Substitutions in a nanobody modelled against a restriction-modification specificity domain

Target, a type I restriction modification DNA specificity domain-containing protein from Bacillota: MSKLDDLIKEFCTNGVEYLKVKDIYTRLKGTSITAGKMKEIETKNGEIRIFAGGKTVINAKEDDIPNANITRVPAVLVQSRGVIDVIYFESPFTFKNEMWAYTHEKTTTVKYLYYVLKF

Starting binder, a 123-residue nanobody (VHH): QVQLQESGGGLVQAGGSLRLSCAASERINRNWIMGWFRQAPGREREFLAQIIGSGDYTYYAESVKDRTTISRDNAKNTVYLEMNNLNADDTGIYFCAAVKSNGQYRRDRLDYWGQGTQVTVSS

The two are predicted to dock like this:
Amino acid sequence: MSKLDDLIKEFCTNGVEYLKVKDIYTRLKGTSITAGKMKEIETKNGEIRIFAGGKTVINAKEDDIPNANITRVPAVLVQSRGVIDVIYFESPFTFKNEMWAYTHEKTTTVKYLYYVLKF
Amino acid sequence: QVQLQESGGGLVQAGGSLRLSCAASERINRNWIMGWFRQAPGREREFLAQIIGSGDYTYYAESVKDRTTISRDNAKNTVYLEMNNLNADDTGIYFCAAVKSNGQYRRDRLDYWGQGTQVTVSS
């Protein structure tokens, strides 16, 4: 059972609302990348944002990210380690596999998830 | 299998506007991402804009976002690109492209490309 599931249940006191979140949103794939590799490829000119646990965030060039699963649509990311944090992001990005990310084709629906989980 | 056909190119005066159309041969559903690219002579192909789902989210290259609009008409299976305040640097071949995706894709490996339409901006 993941911390994301626990967080959704906490904000969605009705079991029907919890099921709607799982049925409505698309879960995105992360990228397998080490902290050392992230440090190696970090560059301010990078067009891809990389999110990792412990609130680590860098920019990198897409070609430098091995086997990257790049998301190019708005999404909500959830950091599951330590203090739970919820991030809304609209620019191209990827994330380490221990994080969770969700999207929907409608921006307002993605923003709705962000506000439900954040507040 | 979808075929994409661009139209609306041609000669435009500097300061003018363009409106390009990209018609798809098959129904475009929620899982499609459509985009516009261009290629100036001697340069690499450049991303301009993308639109997803039923047209709710758009994303633009920073260099053109202030004067560019991407839109779609789902009933016509057509995506549009409007760009204002054209200059000579906007001359090139404009391509429509598409991928069936949940939002995770590589821009250098889109599944479908149109043949392109020439836009020439006279100064």
């Amino acid at each position: 059972m993941s911390k994301l599931d626990d967080l959704i249940k906490e904000f969605c006191t009705n079991g029907v609302e919890y099921l709607k979140v799982k049925d409505i949103y698309t879960r995105l794939k992360g990228t397998s990348i080490t902290a050392g590799k992230m440090k190696e490829i970090e560059t301010k000119n990078g067009e891809i944002r990389i999110f990792a646990g412990g609130k680590t965030v860098i920019n990198a060039k897409e070609d430098d990210i091995p086997n990257a699963n790049i998301t190019r649509v708005p999404a909500v990311l959830v950091q599951s380690r330590g203090v739970i944090d919820v991030i809304y992001f609209e620019s191209p990005f990827t994330f380490k596999n221990e994080m969770w990310a969700y999207t929907h084709e409608k921006t307002t629906t993605v923003k709705y998830l962000y506000y439900v989980l954040k507040f | 299998q979808v075929q994409l056909q661009e139209s609306g190119g041609g000669l435009v005066q500097a300061g003018g506007s363009l409106r390009l159309s990209c018609a798809a041969s098959e129904r475009i559903n929620r899982n499609w991402i459509m985009g516009w690219f261009r290629q100036a002579p001697g340069r690499e192909r450049e991303f301009l804009a993308q639109i997803i789902g039923s047209g709710d989210y758009t994303y633009y290259a920073e260099s053109v976002k202030d004067r560019t609009t991407i839109s779609r008409d789902n009933a016509k299976n057509t995506v549009y690109l409007e760009m204002n305040n054209l200059n000579a640097d906007d001359t090139g071949i404009y391509f429509c492209a598409a991928v069936k995706s949940n939002g995770q894709y590589r821009r250098d490996r889109l599944d479908y490309w149109g043949q392109g339409t020439q836009v020439t901006v006279s100064s």

Residues were numbered sequentially along each chain, not by an antibody scheme. All structures and binding outcomes were computer predictions, not measurements.

The site consisted mainly of target loops. The binder's CDR3 ran along target Ile70 to Arg72 and reached Thr26, Leu28 and Lys29. CDR2 met target Arg72 to Pro74, Glu90, Pro92, Lys106 and Thr107, while Arg30 of CDR1 formed a salt bridge with target Glu105. Each mutant was built on and compared with the template, the best design up to that point. Every mutant carried two substitutions, so neither could be assigned the outcome alone.

Mutant 1. Y57P with Y59W in CDR2 was evaluated for its effect on binding, and the prediction was strongly unfavorable. Binder Tyr57 had rested on target Pro74 and hydrogen-bonded to the backbone of target Glu90; proline kept only the Pro74 contact. Binder Trp59 covered target Ser91 as well as Pro92, but binder Asp56 lost its contacts with target Lys106 and Thr107. Proline's restricted backbone or the bulkier indole may have displaced this part of CDR2. The starting binder remained the template.

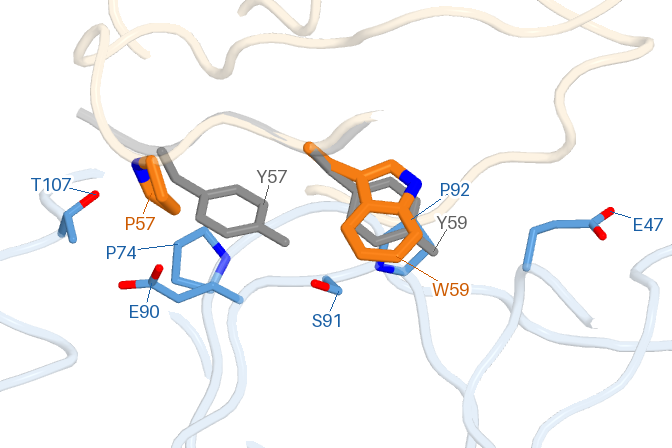
Y57P and Y59W near target Pro74, Glu90, Ser91 and Pro92, with the old binder laid onto the new pose, old side chains in gray, new ones in orange and target residues in blue. In every panel, a dashed line is a polar contact in that particular model; the text goes by what most predictions agree on, which may be fewer bonds.

Mutant 2. With I52T in CDR2 and R107Y in CDR3, the predicted hold on the target tightened. Binder Arg107 had lain against target Arg72, placing like charges together. Tyrosine kept that packing and added a hydrogen bond to Arg72, whereas the smaller binder Thr52 only grazed target Val73, which isoleucine had packed against. Exchanging repulsion for a neutral aromatic partner was the likelier source of the gain. This mutant became the template.

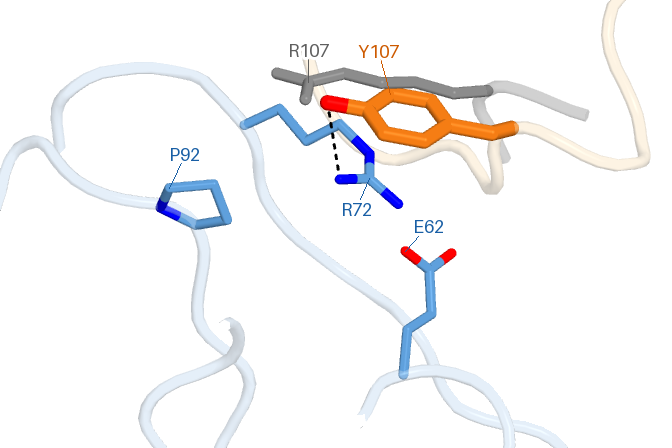
R107Y with target Glu62, Arg72 and Pro92.

Mutant 3. N102D and G103M within CDR3 were predicted to disfavor binding strongly. Binder Asn102 had touched target Thr26, but aspartate found no lasting partner. Binder Met103 reached target Val73 and Glu105, yet lacked the main-chain hydrogen bond that glycine had made with target Arg72. Binder Tyr107 also lost its bond to Arg72, and binder Arg30 came near the like-charged target Lys106. The added side chain may have disturbed the close fit of CDR3. Neither substitution was kept.

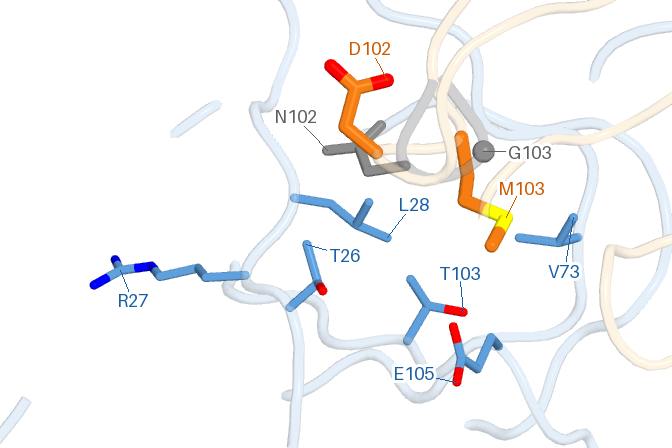
N102D and G103M with target Thr26, Leu28, Val73 and Glu105.

Mutant 4. Y57P in CDR2 and Y105M in CDR3 made the binder a far poorer predicted partner for the target. No reliable pose emerged, so new contacts could not be assigned. In the template, binder Tyr57 had engaged target Val73, Pro74 and Glu90. Binder Tyr105 had lain against target Arg72 while its backbone hydrogen-bonded to target Ile70 and Arg72. Removing an aromatic ring from each loop plausibly weakened both footholds at once, and the template stood.

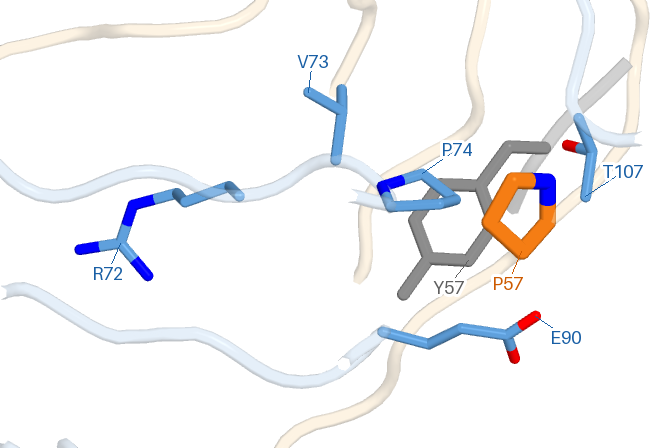
Y57P with target Val73, Pro74 and Glu90.

Mutant 5. Modelled engagement of the mutant carrying I28L in CDR1 and R109D in CDR3 intensified. Neither binder position made a persistent contact with the target before or after, so the contacts did not explain the result. An indirect effect on loop shape or overall charge was possible. This mutant became the template.

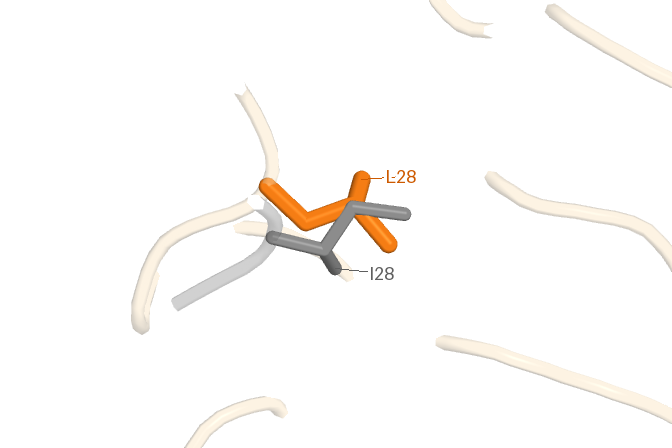
I28L, with no target residue close enough to be drawn.

Mutant 6. When introduced together, R30S in CDR1 and Y59F in CDR2 had essentially no effect on predicted binding. Serine gave up the salt bridge from binder Arg30 to target Glu105 and only brushed that residue. Binder Phe59 kept the tyrosine's contact with target Pro92 but not with Ser91, and binder Tyr57 stopped packing against target Glu90. Neither the salt bridge nor the hydroxyl at position 59 appeared essential, although offsetting effects could not be excluded. The template was retained.

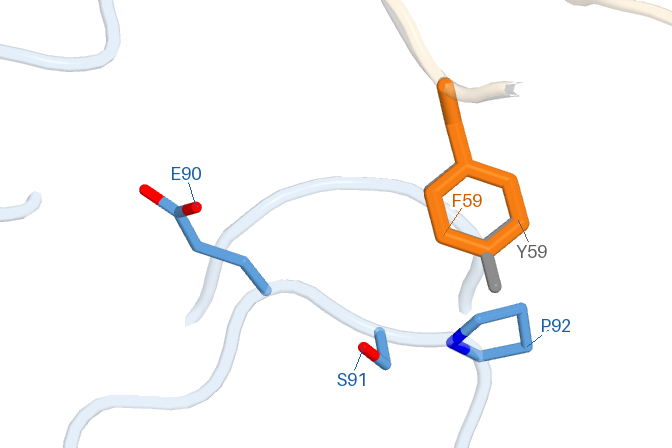
Y59F with target Glu90, Ser91 and Pro92.

Mutant 7. For S54R in CDR2 with Y105W in CDR3, the computed verdict on binding was unfavorable. Binder Ser54 had scarcely reached target Glu105, whereas arginine formed a salt bridge with it and also lay against target Lys106. Binder Trp105 preserved the tyrosine's backbone bonds and its packing with target Arg72. However, binder Asp56 lost contact with target Lys106, and binder Tyr107 lost its hydrogen bond to Arg72. The larger side chains may have unsettled their neighbours more than the new salt bridge could repay. Both were discarded.

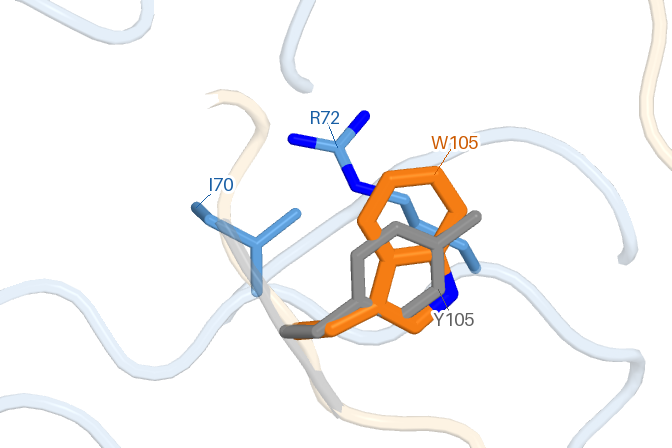
Y105W with target Ile70 and Arg72.

Mutant 8. With D56Q in CDR2 and Y105Q in CDR3, the predicted grip on the target loosened greatly. The mutant could not be placed with confidence. Binder Asp56 had lain against target Lys106 and hydrogen-bonded to both the backbone and side chain of target Thr107, an arrangement that a longer, neutral glutamine might not reproduce. Glutamine at binder position 105 also offered no ring to lie against target Arg72. The template was unchanged.

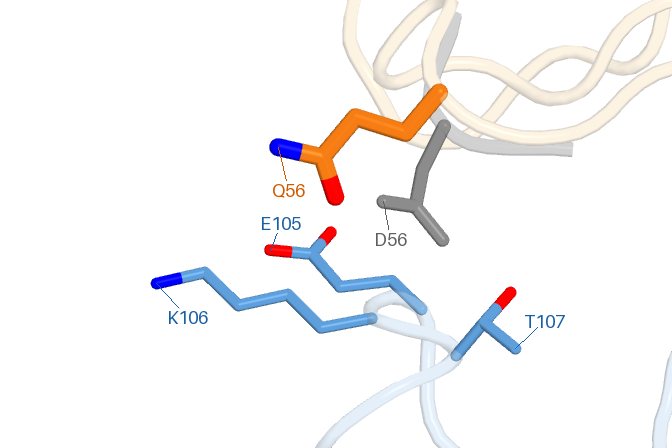
D56Q with target Glu105, Lys106 and Thr107, the mutant being laid onto the earlier design's pose.

Mutant 9. G55S and Y57F within CDR2 favored binding in the model. Binder position 55 had no stable target contact as either glycine or serine. Binder Phe57 kept the tyrosine's packing against target Val73, Pro74 and Glu90 but lost the hydrogen bond to the Glu90 backbone. This suggested that the ring mattered more than the hydroxyl on this largely nonpolar patch, though the contacts did not account for the gain itself. This mutant became the template.

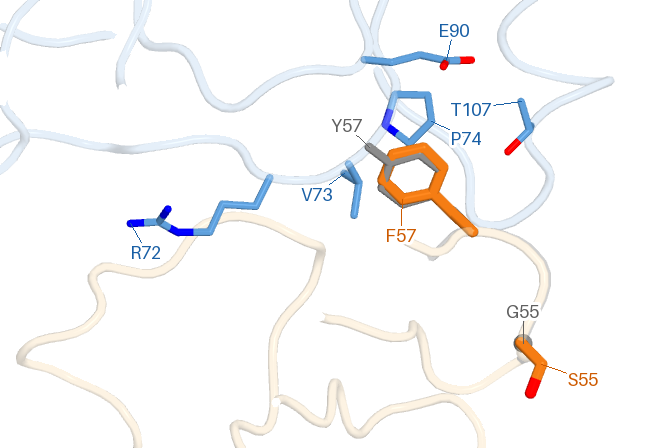
G55S and Y57F with target Val73, Pro74 and Glu90.

Mutant 10. D56N in CDR2 and R106T in CDR3 made the binder a poorer predicted match for the target. Although similar in size to aspartate, binder Asn56 kept none of the contacts with target Lys106 and Thr107, suggesting that the negative charge helped seat it beside the lysine. Binder Arg106 had lightly touched target Glu62, Ala68, Ile70 and Arg72; threonine grazed only Glu62 and Arg72. New contacts from binder Arg30 and Ser54 to target Glu105 did not compensate, and the mutant was set aside.

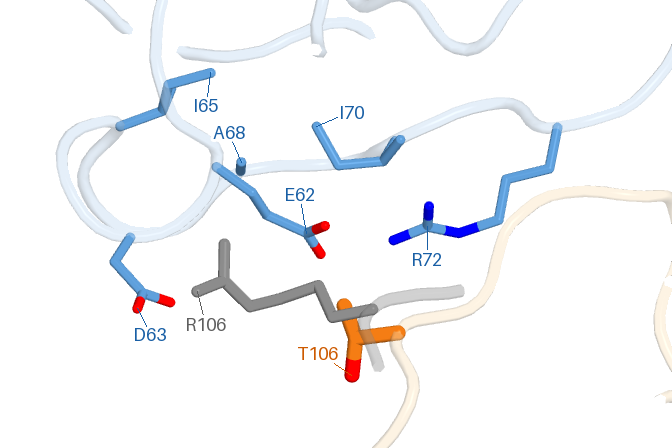
R106T with target Glu62, Ala68, Ile70 and Arg72.

Mutant 11. Predicted engagement of the mutant with Y59K in CDR2 and Y107R in CDR3 faded sharply. Binder Lys59 hydrogen-bonded to target Ser91 but gave up the tyrosine's packing over Ser91 and Pro92. Restoring arginine at binder position 107 preserved a backbone hydrogen bond to target Glu62, but removed both the packing and the hydrogen bond with target Arg72. Flexible, positive side chains seemed poor replacements for these rings, and neither was kept.

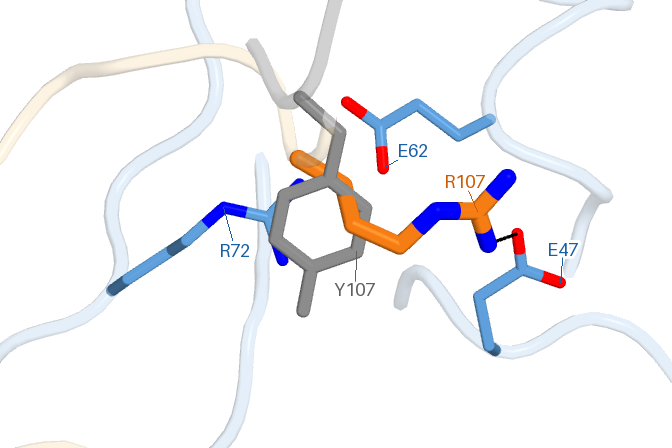
Y107R with target Glu62 and Arg72.

Mutant 12. When introduced into the template, D56H in CDR2 and Y105W in CDR3 severely impaired predicted binding. Binder His56 still lay against target Lys106, but its backbone bond to target Thr107 replaced the aspartate's fuller hydrogen bonding. Binder Trp105 again reproduced the tyrosine's contacts with target Ile70 and Arg72. Loss of the carboxylate may have contributed, but these modest contact changes did not fully explain so large a drop. The template stood.

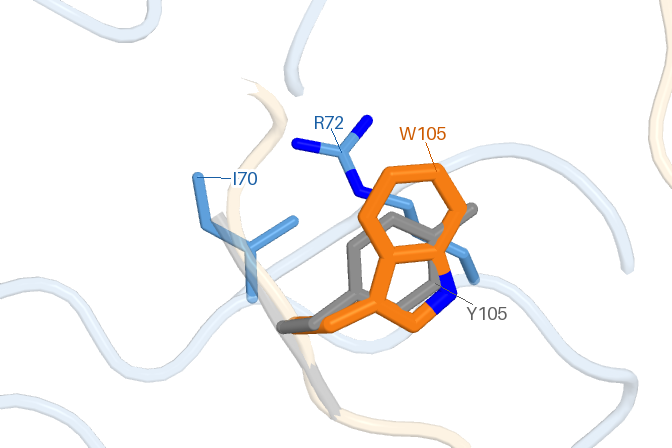
Y105W beside target Ile70 and Arg72.

Mutant 13. Y105E with Y107K in CDR3 received a strongly unfavorable binding prediction. No dependable arrangement of the complex was found. Both binder tyrosines had packed against target Arg72, whose flat, charged guanidinium group suits aromatic neighbours. Glutamate offered an opposite charge and lysine a like one, but neither offered a ring, which probably left Arg72 poorly held. The mutant was not carried forward.

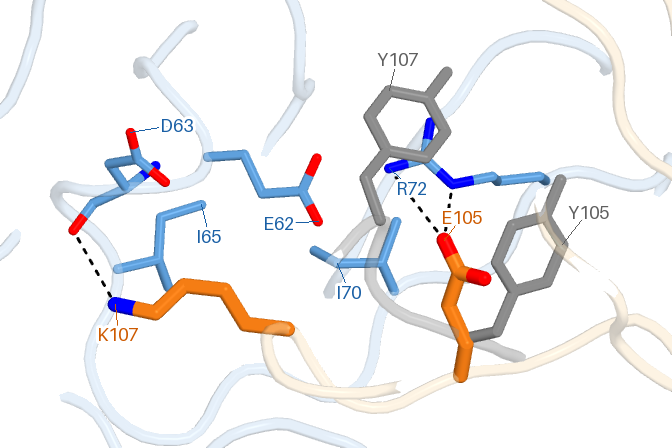
Y105E and Y107K with target Glu62, Ile70 and Arg72.

Mutant 14. With Y105R and R106Y in CDR3, the modelled hold on the target slackened drastically. The pose was too uncertain to yield contacts. The swap preserved the loop's composition but put a positive charge where binder Tyr105 had met target Arg72, and moved the ring to a position that had only skimmed the target. A nearby tyrosine apparently could not stand in for one at position 105. The template was retained.

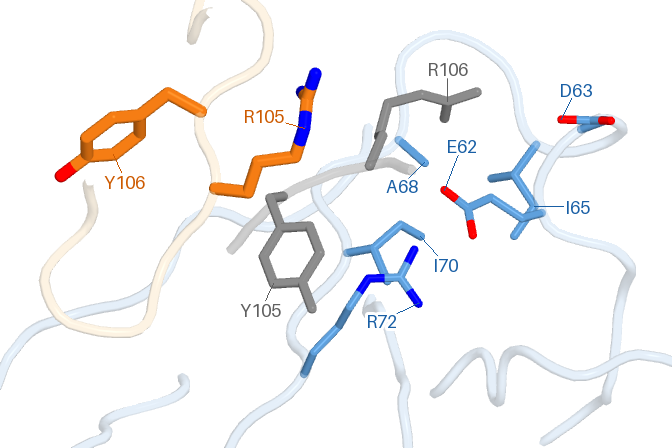
Y105R and R106Y with target Glu62, Ala68, Ile70 and Arg72, the mutant being laid onto the earlier design's pose.

Mutant 15. G103P and Y107D within CDR3 weighed heavily against predicted binding. Binder Pro103 kept the main-chain bond to target Arg72 and added contacts with target Val73 and Thr103. Binder Asp107 traded the tyrosine's packing for a salt bridge with Arg72, but sat close to the like-charged target Glu62. Elsewhere, binder Asp56 slipped off target Lys106, binder Phe57 left target Val73, and binder Arg30 approached the positive Lys106. Charge repulsion and a shifted fit could both have contributed. Neither substitution was adopted.

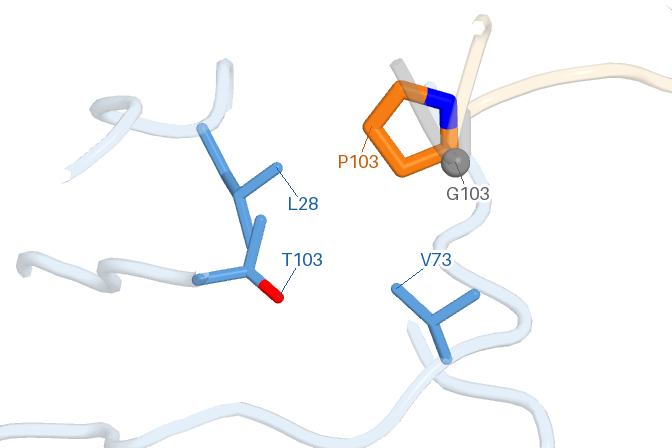
G103P with target Leu28, Val73 and Thr103.

Mutant 16. R106I and Y107S in CDR3 were predicted to make the nanobody bind much worse. Binder Ile106 replaced arginine's light contacts with packing against target Ile70. Binder Ser107 kept the backbone bond to target Glu62 and added a side-chain bond to it, but no longer engaged target Arg72. These gains apparently could not replace the ring against Arg72, and the template stood.

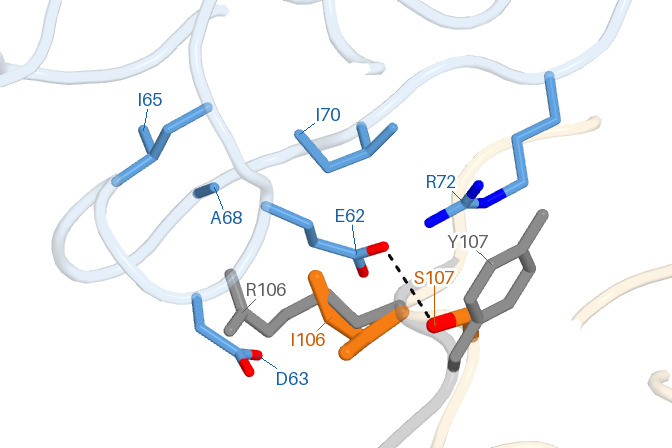
R106I and Y107S with target Glu62, Ile70 and Arg72.

The best design was mutant 9, which carried I28L, I52T, G55S, Y57F, R107Y and R109D. Its predicted binding was far better than that of the starting binder, and its interface was modelled with confidence.

Final binder: QVQLQESGGGLVQAGGSLRLSCAASERLNRNWIMGWFRQAPGREREFLAQITGSSDFTYYAESVKDRTTISRDNAKNTVYLEMNNLNADDTGIYFCAAVKSNGQYRYDDLDYWGQGTQVTVSS

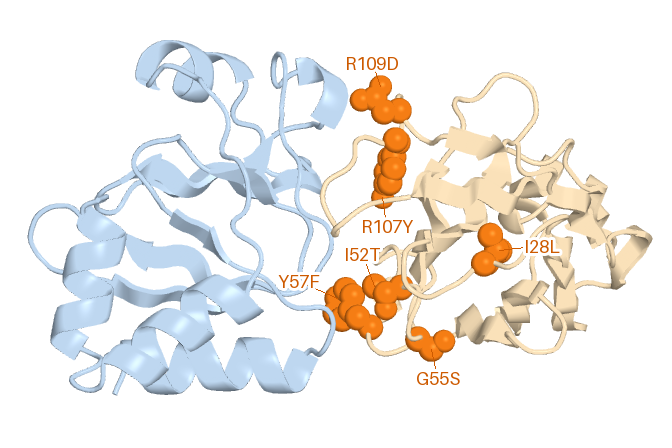
The final complex, with the target in pale blue, the binder in pale orange and side chains differing from the start as orange spheres.

Overall, the predictions favored a binder organized around target Arg72, with tyrosines at binder positions 105 and 107 against its side chain and binder Gln50 and Gly103 bonded to its backbone. Every mutant lacking a ring at 105 failed to yield a reliable pose, and those with tryptophan kept a pose but fared worse. Position 107, between target Arg72 and Glu62, suited tyrosine better than a small residue or either charge. Binder Gln104, which contacted target Leu28, Lys29, Ile70 and Thr71, was never varied.

In CDR2, the predictions favored aspartate at 56 for target Lys106 and Thr107, a phenyl ring at 57 over target Val73 and Pro74, and tyrosine or phenylalanine at 59 against target Pro92. Subject to the pairing of substitutions, they argued against proline at 57, lysine at 59, replacing binder Asn102, Gly103 or Arg106, and gaining new salt bridges at the cost of established contacts.